Changing a minibinder against a PTS EIIA domain

The target is a PTS EIIA type-2 domain-containing protein from Lacticaseibacillus: MFALLKKQVLVNVELKDPSELTAIAKVASFAGEKLDLASQTLRSGFLASEASGARIVSGHIALTHASSPDVKKVEVVIVNFDAAIAWGENAQVDTVVGVIVPESADTDAAMQAVLGKLESWKA

The starting binder is a 65-residue helical miniprotein: QSAFDALFARFAGRFGPEEREPLKPIIRRIMRRMERQAKDDDDDDDEEEEILEILEDEFERFFRQ

Here is the predicted structure of the unmutated complex.
């Protein structure tokens, strides 16, 4: 049920003193604004995702997820920063992909579907 | 560890209840990364104190977003 994924994209983001934490907060704020969701709930979900381990795609993309009771479909936000951000143990990323998953959906399936789409989107 | 616990306790009221435990491993990863970058320092206690000051600034920016 993830064949038609929608995305919201924010590019050229300047983040003063960029860090994994401030980038997560920015992604949650962007997603909350665009999707009319509580950004603090998204922030909490993204933190839980990163606590279970960082997921780096193509060497420069951090992939993270949050569950929300207020979405009916998997939603994807993509935030591109204008500087590299240290992420996880040893990675540097310039792009964060946030996957917002309905509570009724399988998070692992949603993440795999987004991974497939990222190859198509060439992000 | 106890310095990490003290820093975390200072900001605990600003985190939602669901954020407190997930932040611990994330912050530990960030601290390990900073310690690798600061290996030229001669005193581990001074190094830890400097890292905690940087983390405090990151927490302030995190909540300002």
């Amino acid at each position: 049920m993830f064949a038609l994924l929608k995305k919201q994209v924010l590019v050229n983001v300047e983040l003063k003193d960029p860090s994994e934490l401030t980038a997560i907060a920015k992604v949650a704020s962007f997603a909350g604004e665009k999707l009319d969701l509580a950004s603090q709930t998204l922030r909490s979900g993204f933190l839980a995702s990163e606590a279970s381990g960082a997921r780096i795609v193509s060497g420069h993309i951090a992939l993270t997820h949050a569950s929300s009771p207020d979405v009916k479909k998997v939603e994807v936000v993509i935030v591109n920063f204008d500087a590299a951000i240290a992420w996880g143990e040893n990675a540097q990323v310039d792009t964060v992909v946030g996957v917002i998953v309905p509570e009724s959906a399988d998070t692992d399936a949603a993440m795999q579907a987004v991974l497939g789409k990222l190859e198509s989107w060439k992000a | 560890q106890s310095a990490f616990d003290a820093l975390f306790a200072r900001f605990a009221g600003r985190f939602g209840p669901e954020e407190r435990e997930p932040l611990k491993p994330i912050i530990r990863r960030i601290m390990r990364r900073m310690e690798r970058q600061a290996k030229d320092d001669d005193d581990d206690d001074d190094e830890e104190e400097e890292i905690l000051e940087i983390l405090e600034d990151e927490f302030e920016r995190f909540f300002r977003q």

The site on the target takes in the loop from L15 to S19, a helical stretch from E20 to S29, another from R43 to A51, and the strand and loop from A86 to E89. It mixes nonpolar, polar and charged side chains. All structures and binding effects described here are computed, and none is measured.

Each trial makes a change to the template, meaning the best design so far. The first template is the starting binder, which the prediction cannot place on the target with confidence.

Trial 1. R29F replaces an arginine in the binder's second helix with an aromatic ring. With the template's placement uncertain, R29 has no known partner. Predicted binding is reduced. The variant does not dock convincingly either, so there are no contacts to explain the difference.

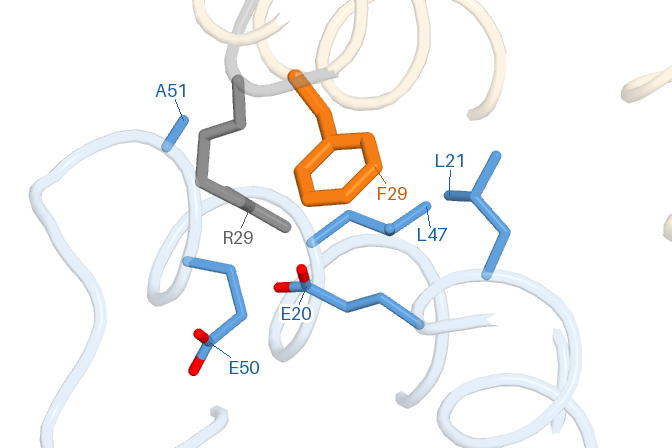
R29F near target E20, L21, L47, E50 and A51, with the old side chain gray, the new one orange and target residues blue. Each close-up shows one of several predicted models, with close polar atoms joined by dashes; the text counts only contacts that most of the models share.

Trial 2. L23R puts a positive charge in place of a leucine in the same helix, again a residue with no dependable contacts. The variant comes out behind in the prediction and remains unplaced. Losing a nonpolar side chain may disturb packing, but that is only a guess.

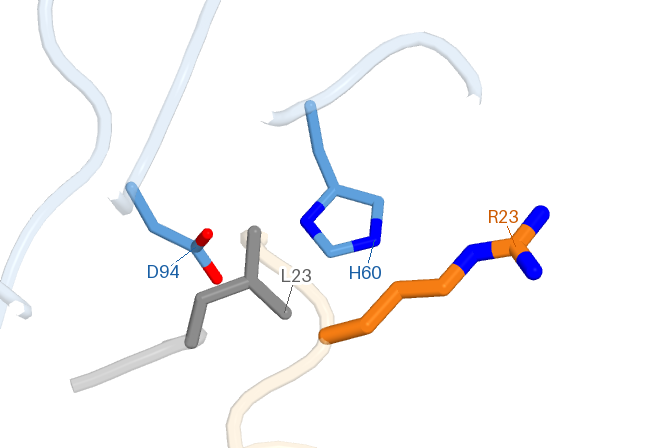
L23R, shown with target H60 and D94.

Trial 3. R33I swaps another arginine of the second helix, its partners also unknown, for a branched hydrocarbon. The change is predicted to be deleterious. The binder still has no settled position from which to read a cause.

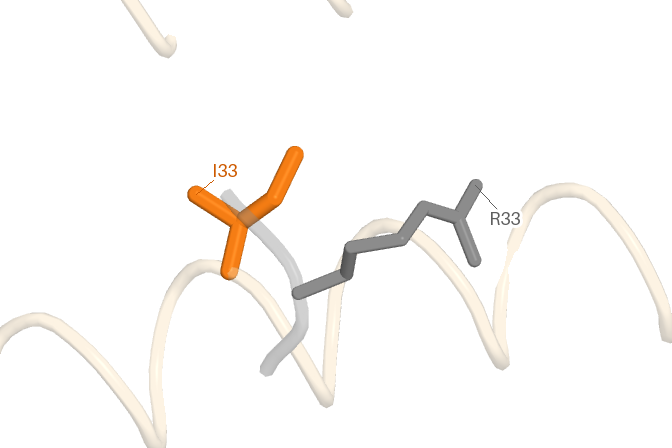
R33I, with no target residue close enough to draw.

Trial 4. E19H removes a negative charge at the start of the binder's second helix, where no contact can yet be assigned. By the score, the variant is inferior. Its docking is uncertain too, and the starting binder remains the template.

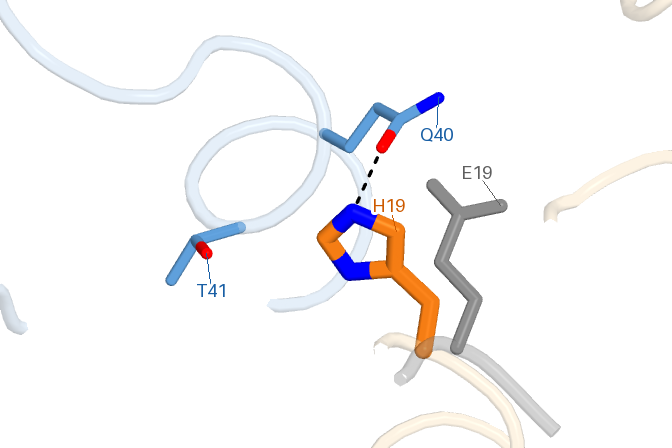
E19H, shown with target Q40 and T41.

Trial 5. R61E reverses a charge in the binder's third helix, at an arginine with no established partner. Predicted binding is greatly improved, and the binder now takes up a well-defined position. E61 hydrogen-bonds to the backbone of target K16 and lies against target D17 and T22. A carboxylate can accept a hydrogen bond from a backbone amide, which arginine's side chain cannot, and this may help anchor the helix despite the like charge of D17. R61E is carried forward.

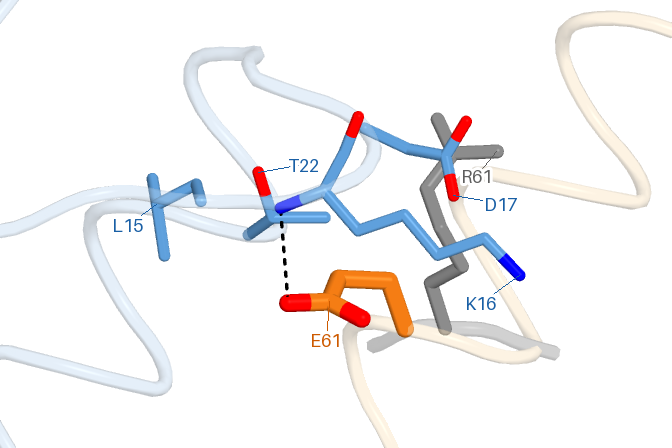
R61E, shown with target L15, K16, D17 and T22.

Trial 6. F15I trims a residue in the loop before the binder's second helix, where F15 makes no consistent contact with the target. The variant comes out ahead in the prediction. I15 also stays clear of the target, and a hydrogen bond from the backbone of binder Q65 to target S29 disappears. The contacts do not explain the gain, which may arise within the binder's own fold. F15I joins the template.

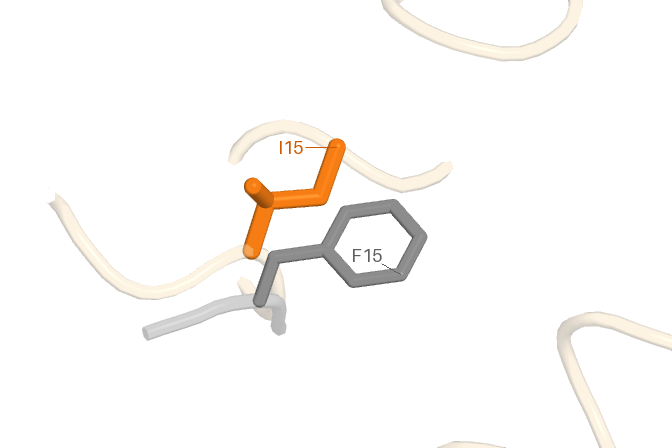
F15I, with no target residue within drawing range.

Trial 7. Q65R alters the binder's last residue, which rests against target A25 and K26. By the score, the variant is far inferior. R65 keeps no stable contact with the target. One plausible reason is that target K26 repels a positive side chain where it tolerates a neutral amide.

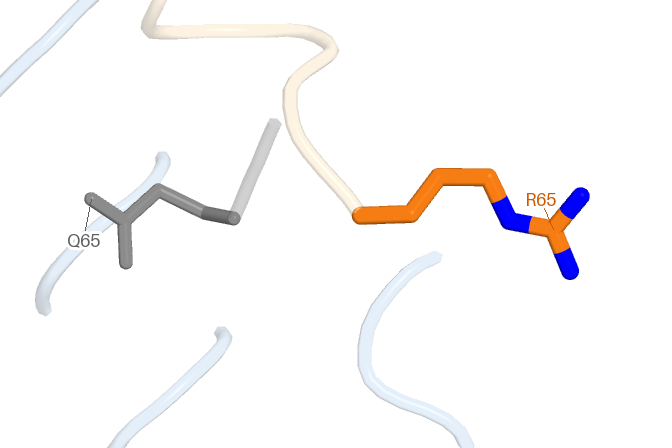
Q65R, with no target residue near enough to appear.

Trial 8. P25K replaces a proline in the binder's second helix that touches target A51. Predicted binding is essentially unchanged. K25 touches A51 too, and elsewhere binder E19 gains a hydrogen bond to target S44. The hydrocarbon part of lysine can probably stand in for the proline ring. The template keeps P25.

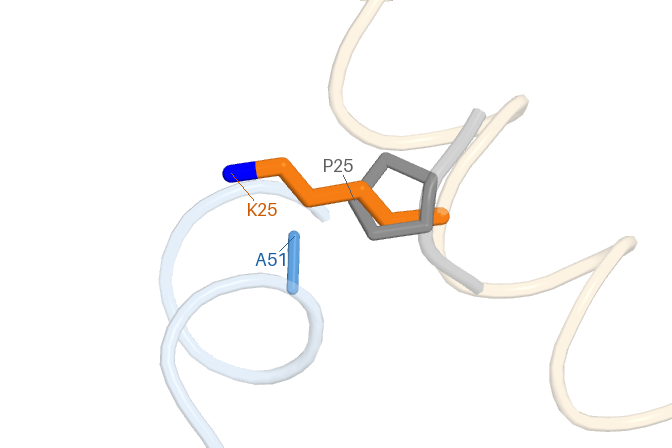
P25K, shown with target A51.

Trial 9. P25M offers methionine in place of the same proline beside target A51. The change is predicted to be neutral and is not kept. M25 preserves the A51 contact, while binder E18 leans on target S44 and binder E19 hydrogen-bonds to it. Since proline, lysine and methionine perform alike, this position appears to need little more than some carbon near A51.

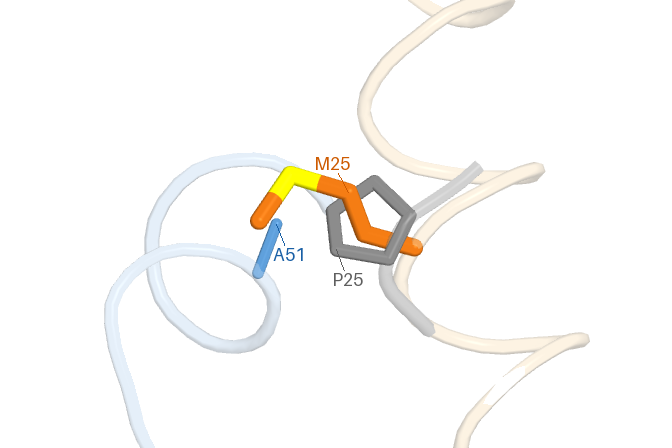
P25M, shown with target A51.

Trial 10. E58Y changes a glutamate in the binder's third helix that sits against target S19 and hydrogen-bonds to it. The change is predicted to be beneficial. Y58 gives up the hydrogen bond but lies across target D17, S19 and T22. The broad ring probably covers this surface better, and it also removes a negative charge from the neighborhood of D17. E58Y enters the template.

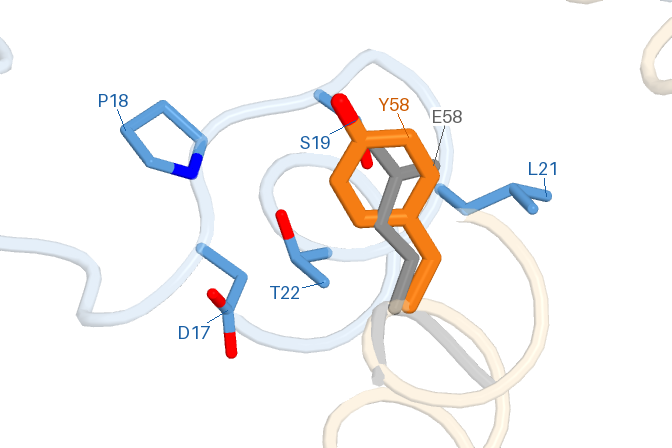
E58Y, shown with target D17, P18, S19, L21 and T22.

Trial 11. F63L shrinks a residue in the binder's third helix that only grazes target R43. Predicted binding is reduced. L63 grazes R43 as well, and binder E19 gains a hydrogen bond to the backbone of target S44, but binder F59 loses touch with target L21. The larger ring at 63 may therefore matter by holding its neighbors in place.

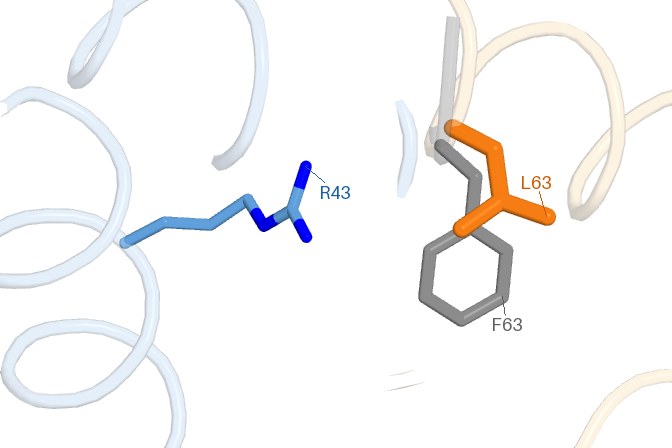
F63L, shown with target R43.

Trial 12. E49A removes an acidic side chain from the binder's third helix, one with no regular contact with the target. The variant falls far behind in the prediction and can no longer be docked reliably. No lost contact of E49 accounts for this. An effect on the binder's fold or charge balance is possible.

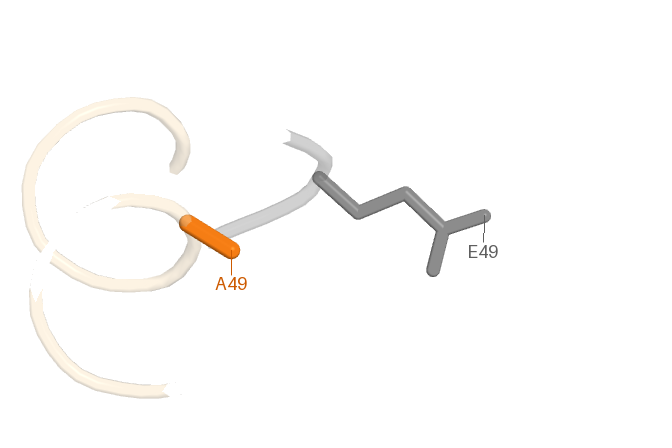
E49A, with no target residue close enough to draw.

Trial 13. D57P puts proline into the binder's third helix, replacing an aspartate that sits near the like charge of target D17. The change is predicted to be strongly deleterious. P57 just brushes D17. The backbone of binder F62 loses its hydrogen bond to target R43, which instead bonds to the backbone of binder R14, and binder E18 engages target S44. Proline lacks the amide hydrogen that a helix needs, so distortion probably outweighs any relief of repulsion.

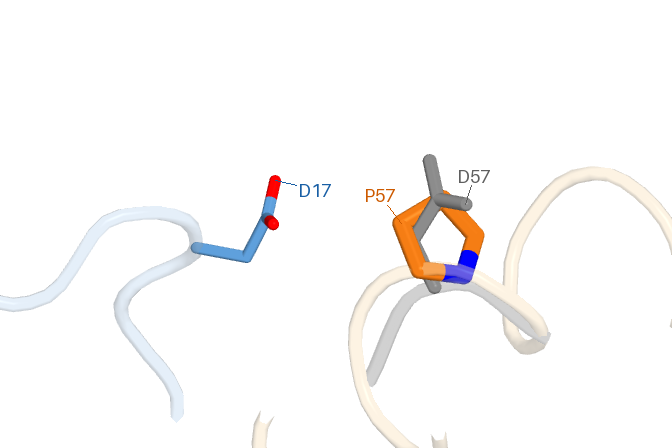
D57P, shown with target D17.

Trial 14. I30N makes a polar residue of an isoleucine in the binder's second helix that presses against target L21. The variant is inferior by the score. N30 hydrogen-bonds to target E20 instead. Binder R29 gains a salt bridge to target E50 but leaves target E89, and binder R33 loses its hydrogen bond to the backbone of target A86. The new polar contacts apparently do not repay these losses and the reduced nonpolar cover on L21.

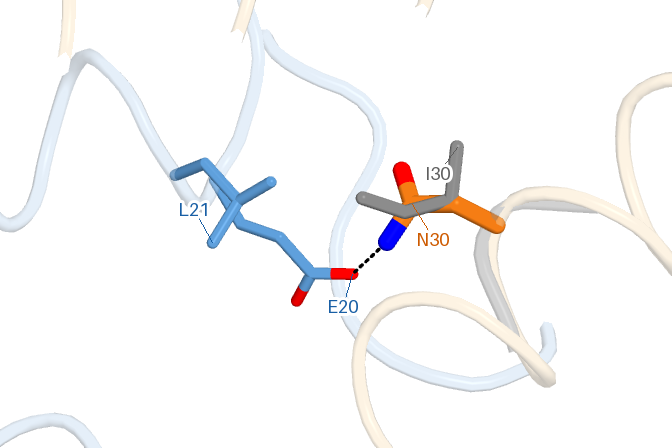
I30N, shown with target E20 and L21.

Trial 15. E18L replaces a glutamate in a binder loop that makes only glancing contact with target S44. The variant comes out about level in the prediction and is not adopted. L18 reaches S44 just as lightly. This position is probably too peripheral for either charge or hydrophobicity to count for much.

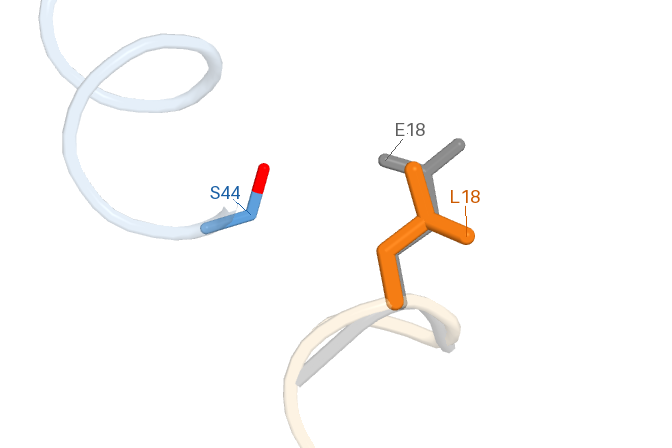
E18L, shown with target S44.

Trial 16. R33W introduces a bulky aromatic into the binder's second helix. In this template, R33 forms a salt bridge with target E20, hydrogen-bonds to the backbone of target A86 and G88, and rests on A86. Predicted binding is sharply reduced, and the binder loses its defined position. Tryptophan cannot supply arginine's charge or its spread of hydrogen-bond donors. Nor can the isoleucine of trial 3, although that change was made before any docking was reliable.

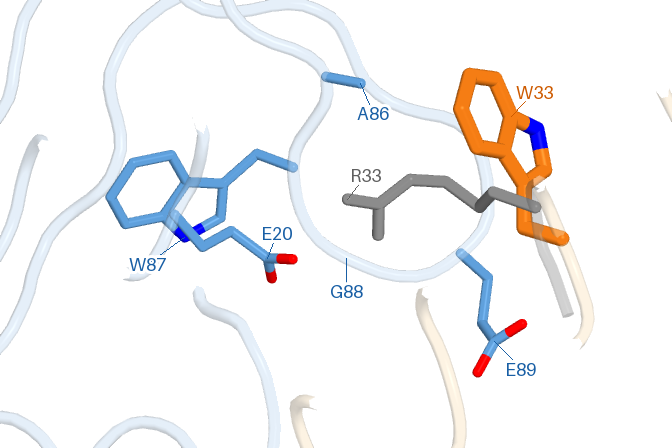
R33W, shown with target E20, A86, W87, G88 and E89.

Trial 17. F62L substitutes a smaller nonpolar residue in the binder's third helix. F62 nestles among target L21, A25, R43 and L47, and its backbone hydrogen-bonds to R43. By the score the variant is much inferior, and its placement becomes uncertain. Leucine is probably too small to span the space that the ring fills between the target's helices.

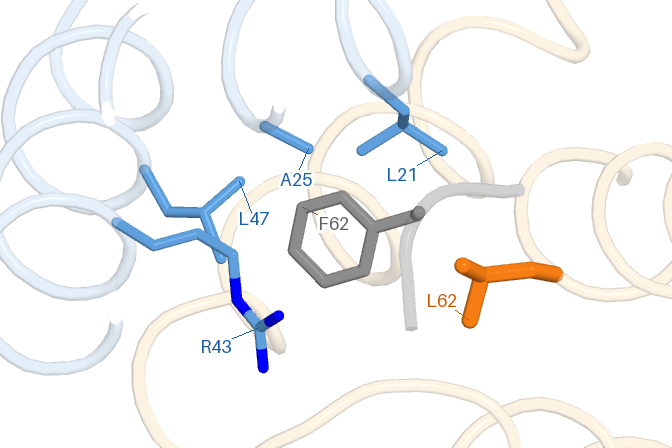
F62L, shown with target L21, A25, R43 and L47.

Trial 18. P22E places an acid near the start of the binder's second helix, where the proline lies against target L47 and A48. The variant comes out far behind in the prediction, with no trustworthy docking. A carboxylate would be costly to bury against these nonpolar residues, and the proline may also help shape the beginning of the helix.

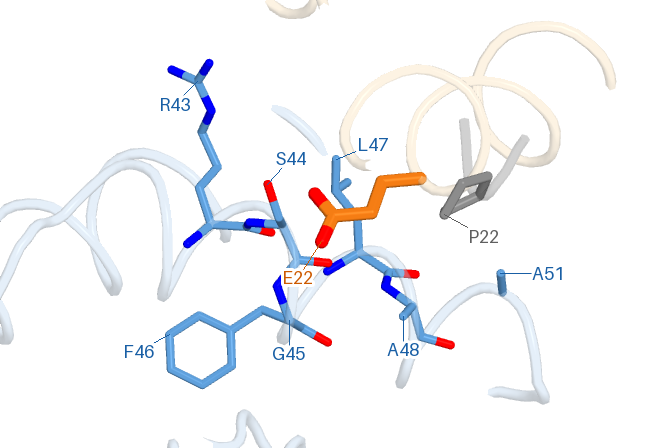
P22E, shown with target R43, S44, G45, F46, L47, A48 and A51.

Trial 19. R29F repeats the change of trial 1 on the current template. Here binder R29 forms a salt bridge with target E20, hydrogen-bonds to the backbone of target E50 and lies along target G88 and E89. The change is predicted to be highly deleterious, and the binder no longer settles in one place. Phenylalanine offers neither charge nor hydrogen bonds to this acidic region. The penalty is larger than in trial 1, perhaps because there is now an interface to lose.

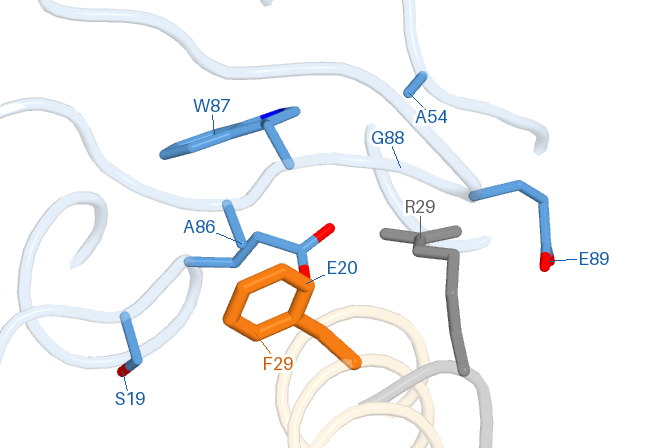
R29F, shown with target S19, E20, A54, A86, W87, G88 and E89.

The best design carries F15I/E58Y/R61E. It has a confidently modelled interface and is far superior to the start by the score: QSAFDALFARFAGRIGPEEREPLKPIIRRIMRRMERQAKDDDDDDDEEEEILEILEDYFEEFFRQ

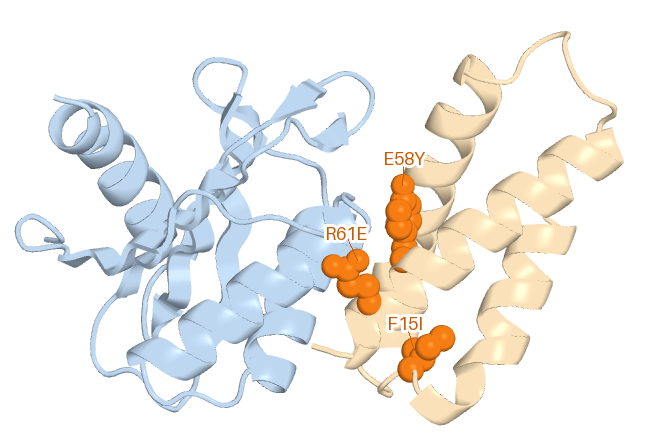
The whole final complex, with the target pale blue, the binder pale orange and side chains that differ from the start as orange spheres.

For this target, the predictions favor a nonpolar center with charged edges. Target L21 and L47 form the center, covered by binder P22, L23, I26, I27, I30, F59 and F62. Of those changed on a docked template, position 62 prefers the aromatic ring to leucine, and positions 22 and 30 prefer their nonpolar side chains to the polar ones tried.

On one edge, acidic target E20 and E89 and the nearby backbone call for arginines. Binder R29 and R33 pair with E20, and hydrophobic replacements fare poorly at both. Binder R32 and R36 pair with E89, though their importance is untested. Elsewhere, binder E19 forms a salt bridge with target R43. Beside target D17 and T22, the predictions favor tyrosine at binder position 58 and glutamate at 61, which in the final model hydrogen-bonds to the backbone of D17.

Binder positions 18 and 25 tolerate the alternatives tried. The predictions argue against arginine at 65, near target K26, and against proline at 57, inside the third helix. They also favor I15, E49 and F63, which make little or no contact with the target, so a residue away from the interface should not be assumed free to change.